Student: Which surface does this antibody Fv cover on its target, the glutathione-dependent formaldehyde-activating enzyme from Alphaproteobacteria?

The target is: MATTGKCHCGAISWSADGPPEHHAVCHCSDCRRWSGAPMVGWIAWRADRVTINGATARYHSSQHGTREFCGACGTGLFYRNPEVLPGIIDIQSGTLDDPESQPPGAQIMVKERLGWAPGIADLPAFQTYPGVD

The starting Fv is: VH: QVQLQQPGAELVKPGASVKLSCKASGYTFTDHLLNWVKQRPGQGLEWIGNVYPSDGDTNYNEKFKNKATLTVDTSSSTAYMQLSSLTSDDSAFYYCVRDKGYAFDYWGQGTLVTVSA VL: EIVMTQAAPSVPVTPGESVSISCRSSKSLLVQGRFSALNWFLQRPGQSPQLLIYRASNRASGVPDRFSGSGSETAFTLRTSRVEAEDVGVYYCMQTVDLHVTFGSGTKLELK

Structure prediction before any mutation:
Amino acid sequence: MATTGKCHCGAISWSADGPPEHHAVCHCSDCRRWSGAPMVGWIAWRADRVTINGATARYHSSQHGTREFCGACGTGLFYRNPEVLPGIIDIQSGTLDDPESQPPGAQIMVKERLGWAPGIADLPAFQTYPGVD
Amino acid sequence: QVQLQQPGAELVKPGASVKLSCKASGYTFTDHLLNWVKQRPGQGLEWIGNVYPSDGDTNYNEKFKNKATLTVDTSSSTAYMQLSSLTSDDSAFYYCVRDKGYAFDYWGQGTLVTVSA
Amino acid sequence: EIVMTQAAPSVPVTPGESVSISCRSSKSLLVQGRFSALNWFLQRPGQSPQLLIYRASNRASGVPDRFSGSGSETAFTLRTSRVEAEDVGVYYCMQTVDLHVTFGSGTKLELK
Repeated sequence: MATTGKCHCGAISWSADGPPEHHAVCHCSDCRRWSGAPMVGWIAWRADRVTINGATARYHSSQHGTREFCGACGTGLFYRNPEVLPGIIDIQSGTLDDPESQPPGAQIMVKERLGWAPGIADLPAFQTYPGVD
Repeated sequence: QVQLQQPGAELVKPGASVKLSCKASGYTFTDHLLNWVKQRPGQGLEWIGNVYPSDGDTNYNEKFKNKATLTVDTSSSTAYMQLSSLTSDDSAFYYCVRDKGYAFDYWGQGTLVTVSA
Repeated sequence: EIVMTQAAPSVPVTPGESVSISCRSSKSLLVQGRFSALNWFLQRPGQSPQLLIYRASNRASGVPDRFSGSGSETAFTLRTSRVEAEDVGVYYCMQTVDLHVTFGSGTKLELK
């Protein structure tokens, strides 16, 4: 059974065969800035297990690191670095069609984690929006 | 043996353009990136930009975005840098250099560009 | 942009001496927890730069074993034991952790 996902507009879709290599939440500042998010889920497969439909836009965040996104809707999708992750593709886990099926097993780069991130569960929580529930 | 061959010198007039070549041999041209580096005589090193020969994608130091244009010709395993609107500040050595695995491991011998009337 | 600082502009040496050259970066050069993306080069008079050390501590092919690199994340040292005449020149550090590559200002090794 293949794991699947897509960008917000559907122009880019992906499928992966078999279990992922890992799924982690990354707190590094590069991931935060690129995604515009306080932390980012990455789920990874061997690249030869993944089929990508649609042409991604690319951003070279370093000489050897490449981030791929949908040029139409802006959804961040993939990260590759053949020098440090040979044969691996990292996929932003927020793009999973069924994101509850594959929970992360670890946090990484907690040395750069926002100091308030562990306390999110203690913030006031609304089922929708303040003043509507 | 890996080599990056560059012409030794170019003498050009202010306001002109010049196109510098960097011919690679001894490795698969599309497997590794090329970077361009400026060095004024007796001074330090400054990164201009890079090119990914596999797809021709380029990235520039903002300082050089309106000065340099990087291209590749994969059929001849040659990278090019065009410098436009030349001034005396552009007189320098210009190196091409390969990045393999976070290492600038092979440098061309550099082209000395001299801008004078 | 990552600033690379080589505090000493020159270091006078006597042949046969051991010498250390320092380099500091304004940001961690660590690549995904694996290694620091720090190169050391020697530029001899009239020559293009030659790679000595990559990933902070790995000697490039053909570089004599008297050269060694150490350090992590933001502070780095190049050592050469028993300095020889061919070691005279300017030593540069450089980072490739970012897309925008930056170099240190150089440290000139001079015979006394």

Tutor: It covers a strand and loop from R58 to H64, a patch around Y79, N81, E83 and V84, and K111 on a helix. Target residues have no prefix, while H: and L: mark the heavy and light chains, each numbered sequentially. All structures and binding effects here are computed and would need experiments to confirm them.

Student: L:L99 in CDR-L3 packs against H60 and S62, and its backbone hydrogen-bonds to Q63. Does L:L99R leave binding unchanged?

Tutor: Yes, predicted binding is about the same, so the parent, our best design so far, stays. Arginine reaches Y59, S61 and the H60 backbone, but H:N35 loses its bond to Q63, perhaps offsetting the gains.

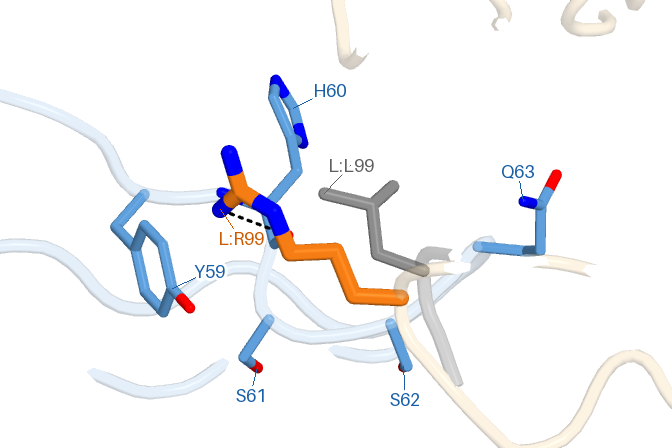
L:L99R beside Y59 through Q63, with the old side chain gray, the new one orange and target residues blue. The close-ups each come from a single predicted structure, whose polar contacts are dashed; the text goes by what most predictions agree on, which may be fewer bonds.

Student: H:D55 and L:R55 form salt bridges with R58 and E83, H:D99 bonds to H64, and L:T96 grazes Q63. Which way, if any, do H:D55Y, H:D99Y, L:R55G and L:T96Y together move binding?

Tutor: Sharply downward in the prediction, with no reliable pose. Removing charged partners while adding bulky rings may be responsible, but the effects can't be separated.

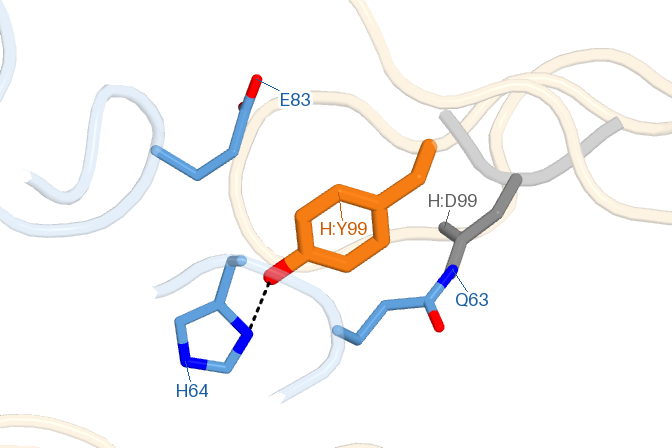
H:D99Y with target Q63, H64 and E83.

Student: L:D98 only brushes S62 and Q63. How does L:D98F compare with the parent?

Tutor: Its predicted affinity falls short. The ring stays equally peripheral, and L:L99 loses its packing on H60, so the cost may be indirect.

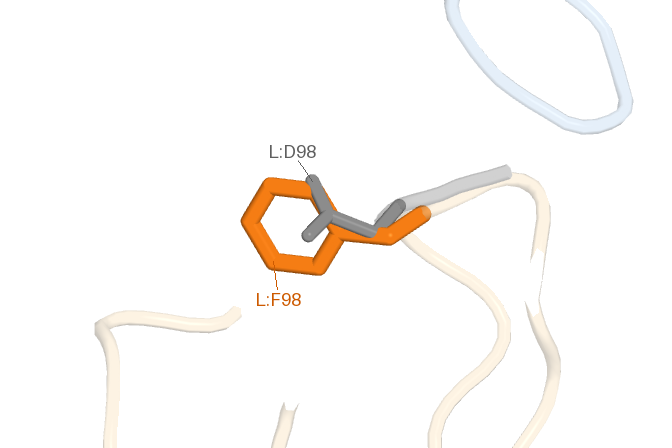
L:D98F, with no target residue close enough to draw.

Student: Does L:D98E, at that same marginal position, bind more or less avidly?

Tutor: About equally, as modelled, and we keep the parent. Glutamate retains the charge and merely skims S61, S62 and Q63, apparently adding little.

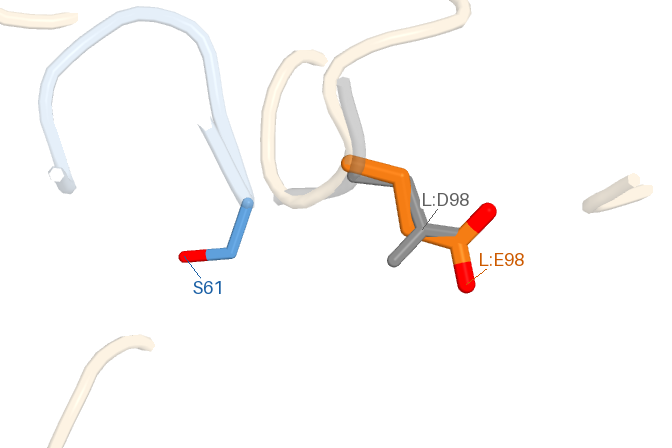
L:D98E near target S61.

Student: H:Y52 in CDR-H2 lies against H60 and bonds to the Q63 backbone. Does H:Y52H make a stronger partner?

Tutor: No, a weaker one is predicted. Histidine still packs on H60 but loses the hydrogen bond, probably because it lacks the reach of tyrosine's hydroxyl.

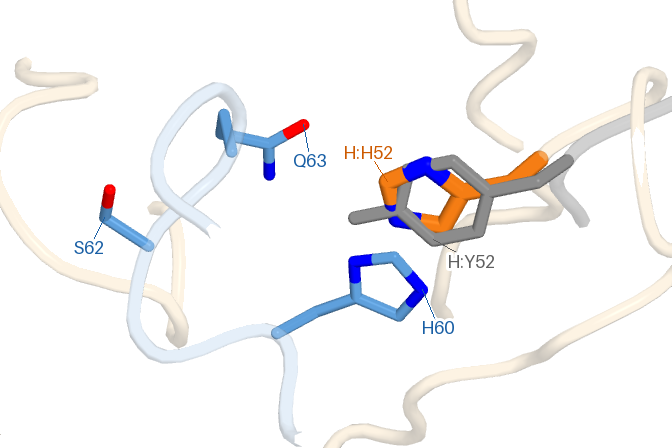
H:Y52H with target H60, S62 and Q63.

Student: H:N50 bonds to Q63, H:Y52 and L:L99 flank H60, and H:Y102 contacts H64, N81 and E83. What is your verdict on H:N50H, H:Y52R, H:Y102W and L:L99F together?

Tutor: Very unfavourable. Predicted binding drops steeply and no dependable pose emerges. Several hydrogen-bonding side chains change at once, so none can be singled out.

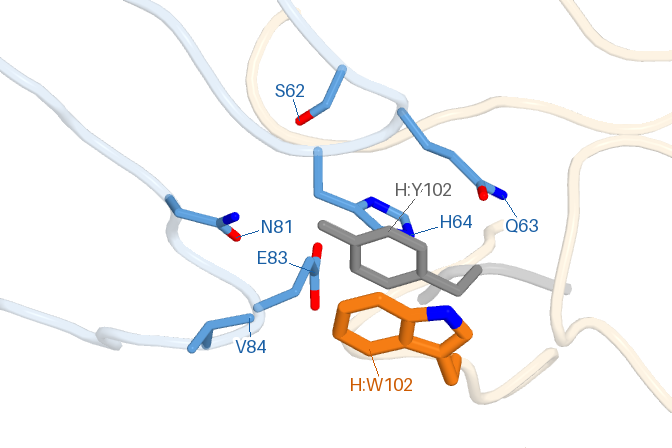
H:Y102W with target S62, Q63, H64, N81, E83 and V84.

Student: H:D55 in CDR-H2 pairs with R58. Does H:D55E leave binding unchanged?

Tutor: No, predicted binding rises, and this becomes the parent. Glutamate packs against R58 in place of the salt bridge. H:Y52 and H:D57 gain contacts along the H60 to Q63 stretch, although H:N50 loses its Q63 bond. The longer side chain may let the loop settle more closely.

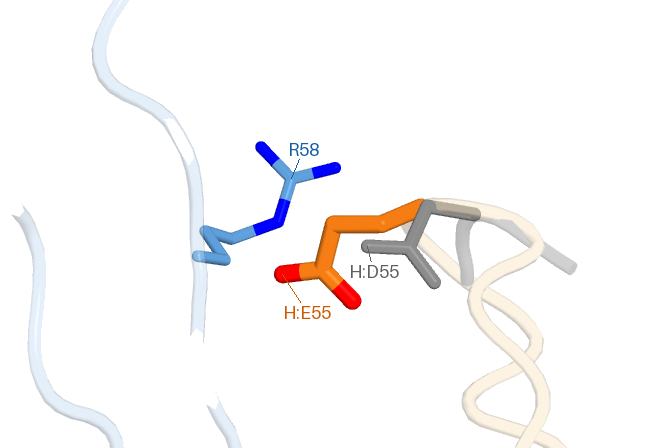
H:D55E beside target R58.

Student: H:F104, L:T96 and L:D98 graze Q63, while L:L99 packs on H60 and S62. In what direction do H:F104Y, L:T96N, L:D98F and L:L99R move binding?

Tutor: Upward, by prediction, and all four carry forward. L:R99 packs on Y59 and S61 and bonds to the H60 backbone, while L:F98 bonds to Q63 backbone to backbone. H:N50 regains its Q63 bond as H:N35 loses its own. Neither L:D98F nor L:L99R helped the starting design alone, so context seems to matter, and this mutant can't apportion credit.

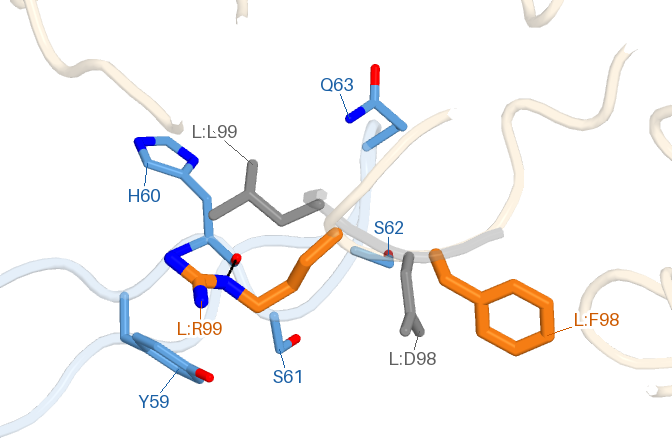
L:L99R and L:D98F along target Y59 through Q63.

Student: H:N59 in CDR-H2 hardly reaches H60. How does H:N59I compare with the parent?

Tutor: It outperforms it in predicted affinity and becomes the new parent. Isoleucine packs against H60, plausibly giving that ring a snug nonpolar neighbour.

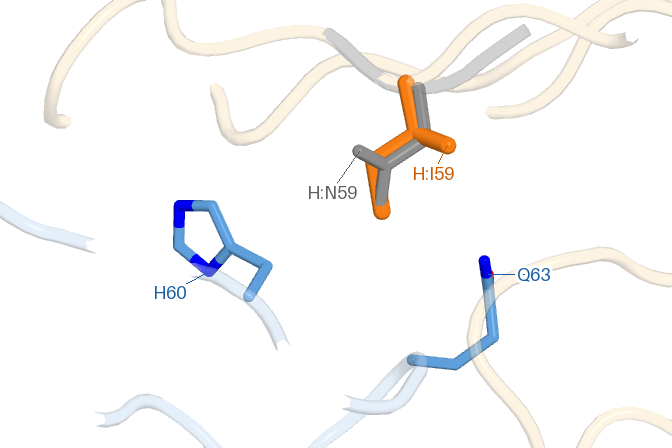
H:N59I with target H60 and Q63.

Student: In this parent, H:D57 pairs with R58 and bonds to H60. L:V97 skims S62 and Q63, L:F98 bonds to Q63, and L:R99 spans Y59, H60 and Q63. With H:D57N, L:V97I, L:F98Y and L:R99H, is binding more or less avid?

Tutor: Far less avid, as computed. H:N57 keeps the H60 contacts but loses the salt bridge, which H:E55 takes over, and L:H99 preserves arginine's contacts. The lost charge at H:57 is a suspect, but the modest contact changes explain so large a drop poorly.

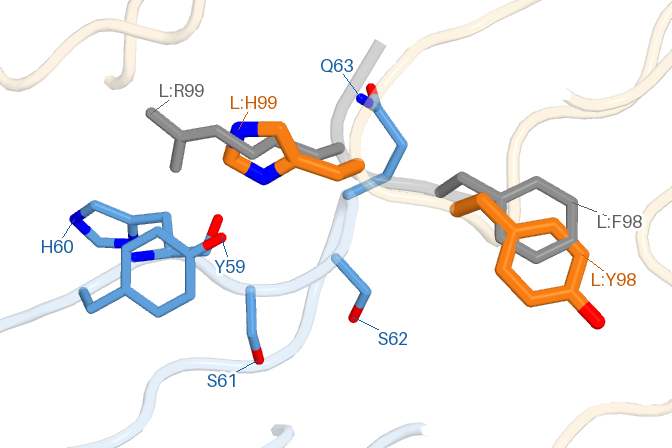
L:R99H and L:F98Y along target Y59 through Q63.

Student: Does H:D57R alone, replacing that partner of R58 and H60, give stronger binding?

Tutor: No, the prediction is much weaker. Arginine still contacts H60, but H:Y52 loses its hold on H60 and the Q63 backbone. A positive charge near R58 probably disturbs the loop, even with H:E55 supplying a salt bridge.

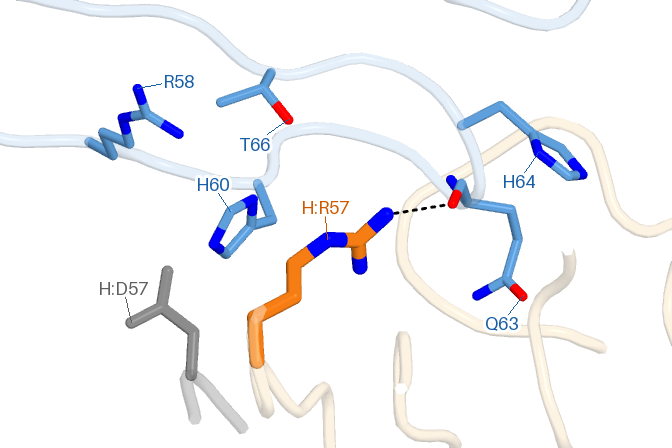
H:D57R with target R58, H60, Q63, H64 and T66.

Student: L:R99 packs on Y59 and bonds to the H60 backbone and Q63. What verdict does reverting it with L:R99L get?

Tutor: Strongly unfavourable for predicted binding. Only the bond from its backbone to Q63 survives. Arginine's reach and hydrogen bonding seem important in this parent, although they brought no net gain in the starting design.

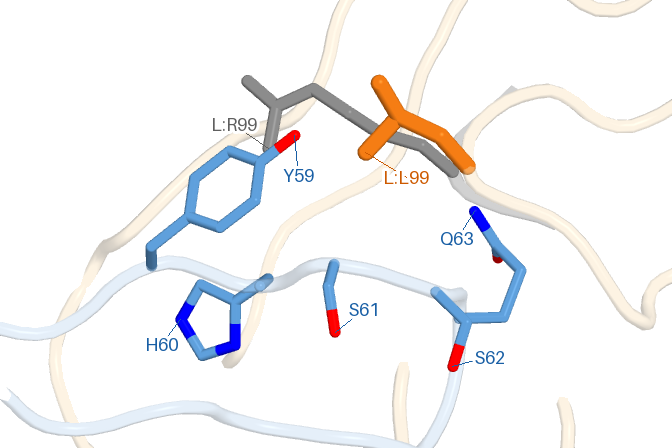
L:R99L beside target Y59 through Q63.

Student: H:D57 holds R58 and H60, H:G101 brushes H64 and E83, and L:F98 and L:V101 contact Q63. Do H:D57E, H:G101S, L:F98L and L:V101K leave binding unchanged?

Tutor: No, predicted binding falls steeply, and the pose is uncertain. Keeping an acid at H:57 isn't sufficient here. Lysine may crowd Q63, but that is conjecture.

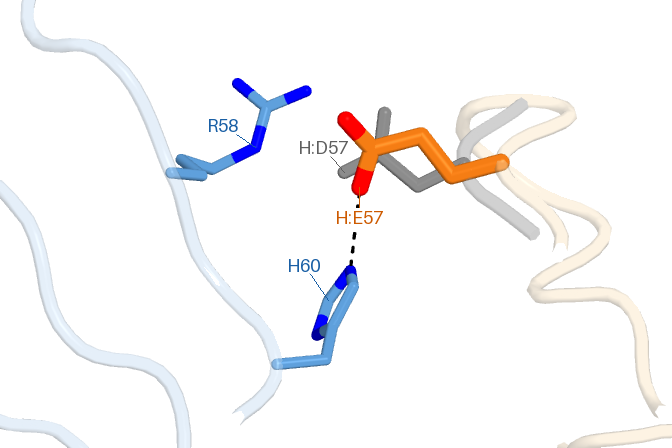
H:D57E with target R58 and H60.

Student: L:F98 meets Q63 backbone to backbone. Which way does L:F98G move binding?

Tutor: It stays roughly put in the prediction, so the parent keeps phenylalanine. Glycine makes the same bond, suggesting the ring is dispensable. H:I59 loses its H60 packing, perhaps balanced by gains such as a salt bridge from L:R55 to E83.

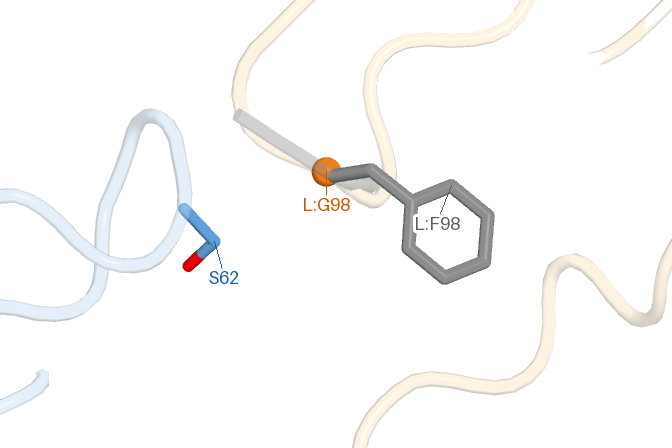
L:F98G near target S62.

Student: H:Y52 and H:I59 pack on H60, L:N96 grazes Q63, and L:R99 bonds to the H60 backbone. How does a mutant with H:Y52A, H:I59L, L:N96D and L:R99M compare?

Tutor: It falls far short in predicted affinity. Alanine makes no lasting contact, leucine only skims H60 and Q63, and methionine packs on Y59 and S61 without bonding to H60. The combined loosening around H60 is a likely cause.

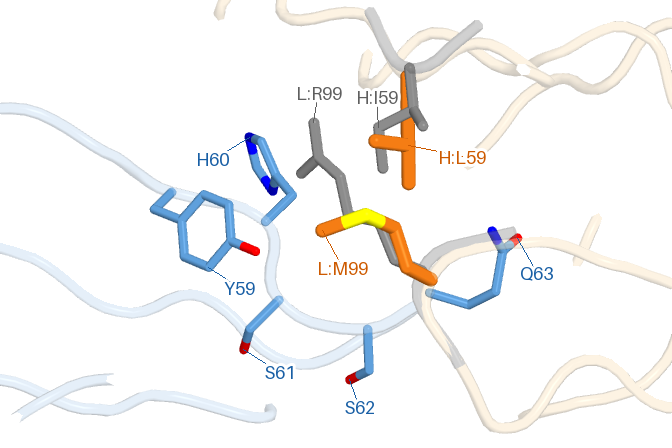
L:R99M and H:I59L with target Y59 through Q63.

Student: H:Y102 in CDR-H3 packs on H64, E83 and V84 and bonds to N81. L:R34 holds V84, L:N96 grazes Q63, and L:F98 bonds to it. Do H:Y102H, L:R34K, L:N96V and L:F98W bind more or less avidly?

Tutor: Much less avidly, the prediction says. Lysine keeps the V84 contacts, valine packs on Q63, and tryptophan reaches D30. But H:H102 contacts only H64, and losing tyrosine's span to N81, E83 and V84 may outweigh those additions.

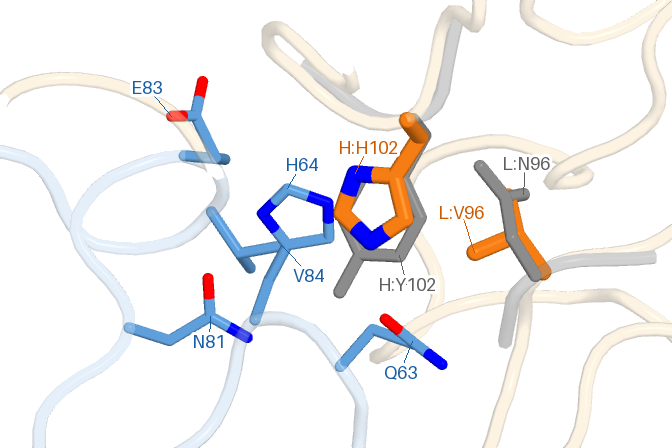
H:Y102H and L:N96V with target Q63, H64, N81, E83 and V84.

Student: H:D57 pairs with R58, H:G101 skims H64 and E83, L:F98 bonds to Q63, and L:R99 engages Y59 and H60. Do H:D57T, H:G101F, L:F98I and L:R99Y make a stronger partner?

Tutor: No, a far weaker one is predicted, without a trustworthy pose. It replaces both H:D57 and L:R99, each sensitive to a single substitution, though the other changes could contribute.

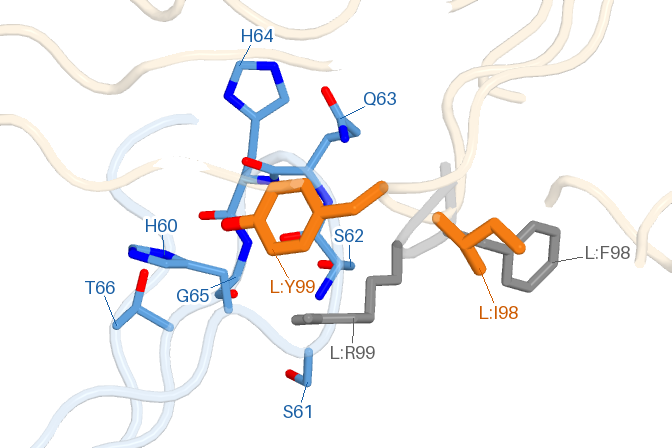
L:R99Y and L:F98I, laid onto the parent's pose, with target H60 through T66.

Student: Which design is best overall?

Tutor: The one carrying H:D55E, H:N59I, H:F104Y, L:T96N, L:D98F and L:L99R. It is predicted to bind far better than the start, with a confidently modelled interface.

Its sequence is: VH: QVQLQQPGAELVKPGASVKLSCKASGYTFTDHLLNWVKQRPGQGLEWIGNVYPSEGDTIYNEKFKNKATLTVDTSSSTAYMQLSSLTSDDSAFYYCVRDKGYAYDYWGQGTLVTVSA VL: EIVMTQAAPSVPVTPGESVSISCRSSKSLLVQGRFSALNWFLQRPGQSPQLLIYRASNRASGVPDRFSGSGSETAFTLRTSRVEAEDVGVYYCMQNVFRHVTFGSGTKLELK

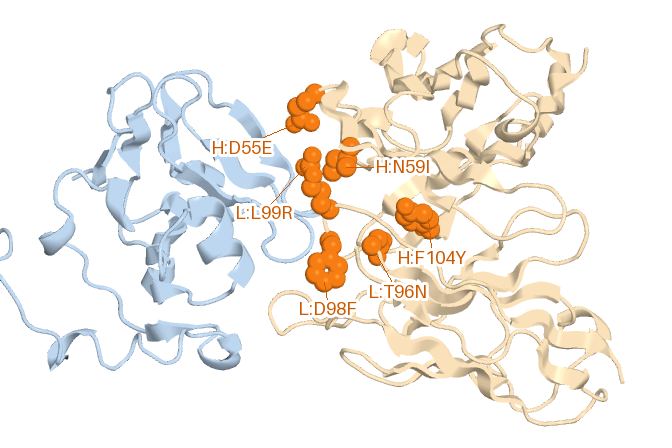
The final complex, with the target pale blue, the binder pale orange and side chains that differ from the start as orange spheres.

Student: What does this target want from a binder?

Tutor: The predictions favour a close grip on R58 through H64. Around R58 and H60, that means glutamate at H:55, aspartate at H:57, isoleucine at H:59 and tyrosine at H:52, whose hydroxyl can reach the Q63 backbone. With the accompanying substitutions, arginine at L:99 suits Y59 and the H60 backbone. L:98 seems to contribute mainly its backbone.

The modelled interface also uses polar H:N50 and nonpolar H:L33 and L:V101 around Q63, and H:D99 at H64. H:Y102 spans H64 and the N81 patch, L:Q32, L:R34 and L:F35 surround V84, and L:E73 pairs with K111. None of these is changed alone, so their individual importance is less certain.

The predictions argue against a positive charge at H:57, a shorter side chain at H:52, returning L:99 to leucine, and replacing several established hydrogen-bond or charge partners at once.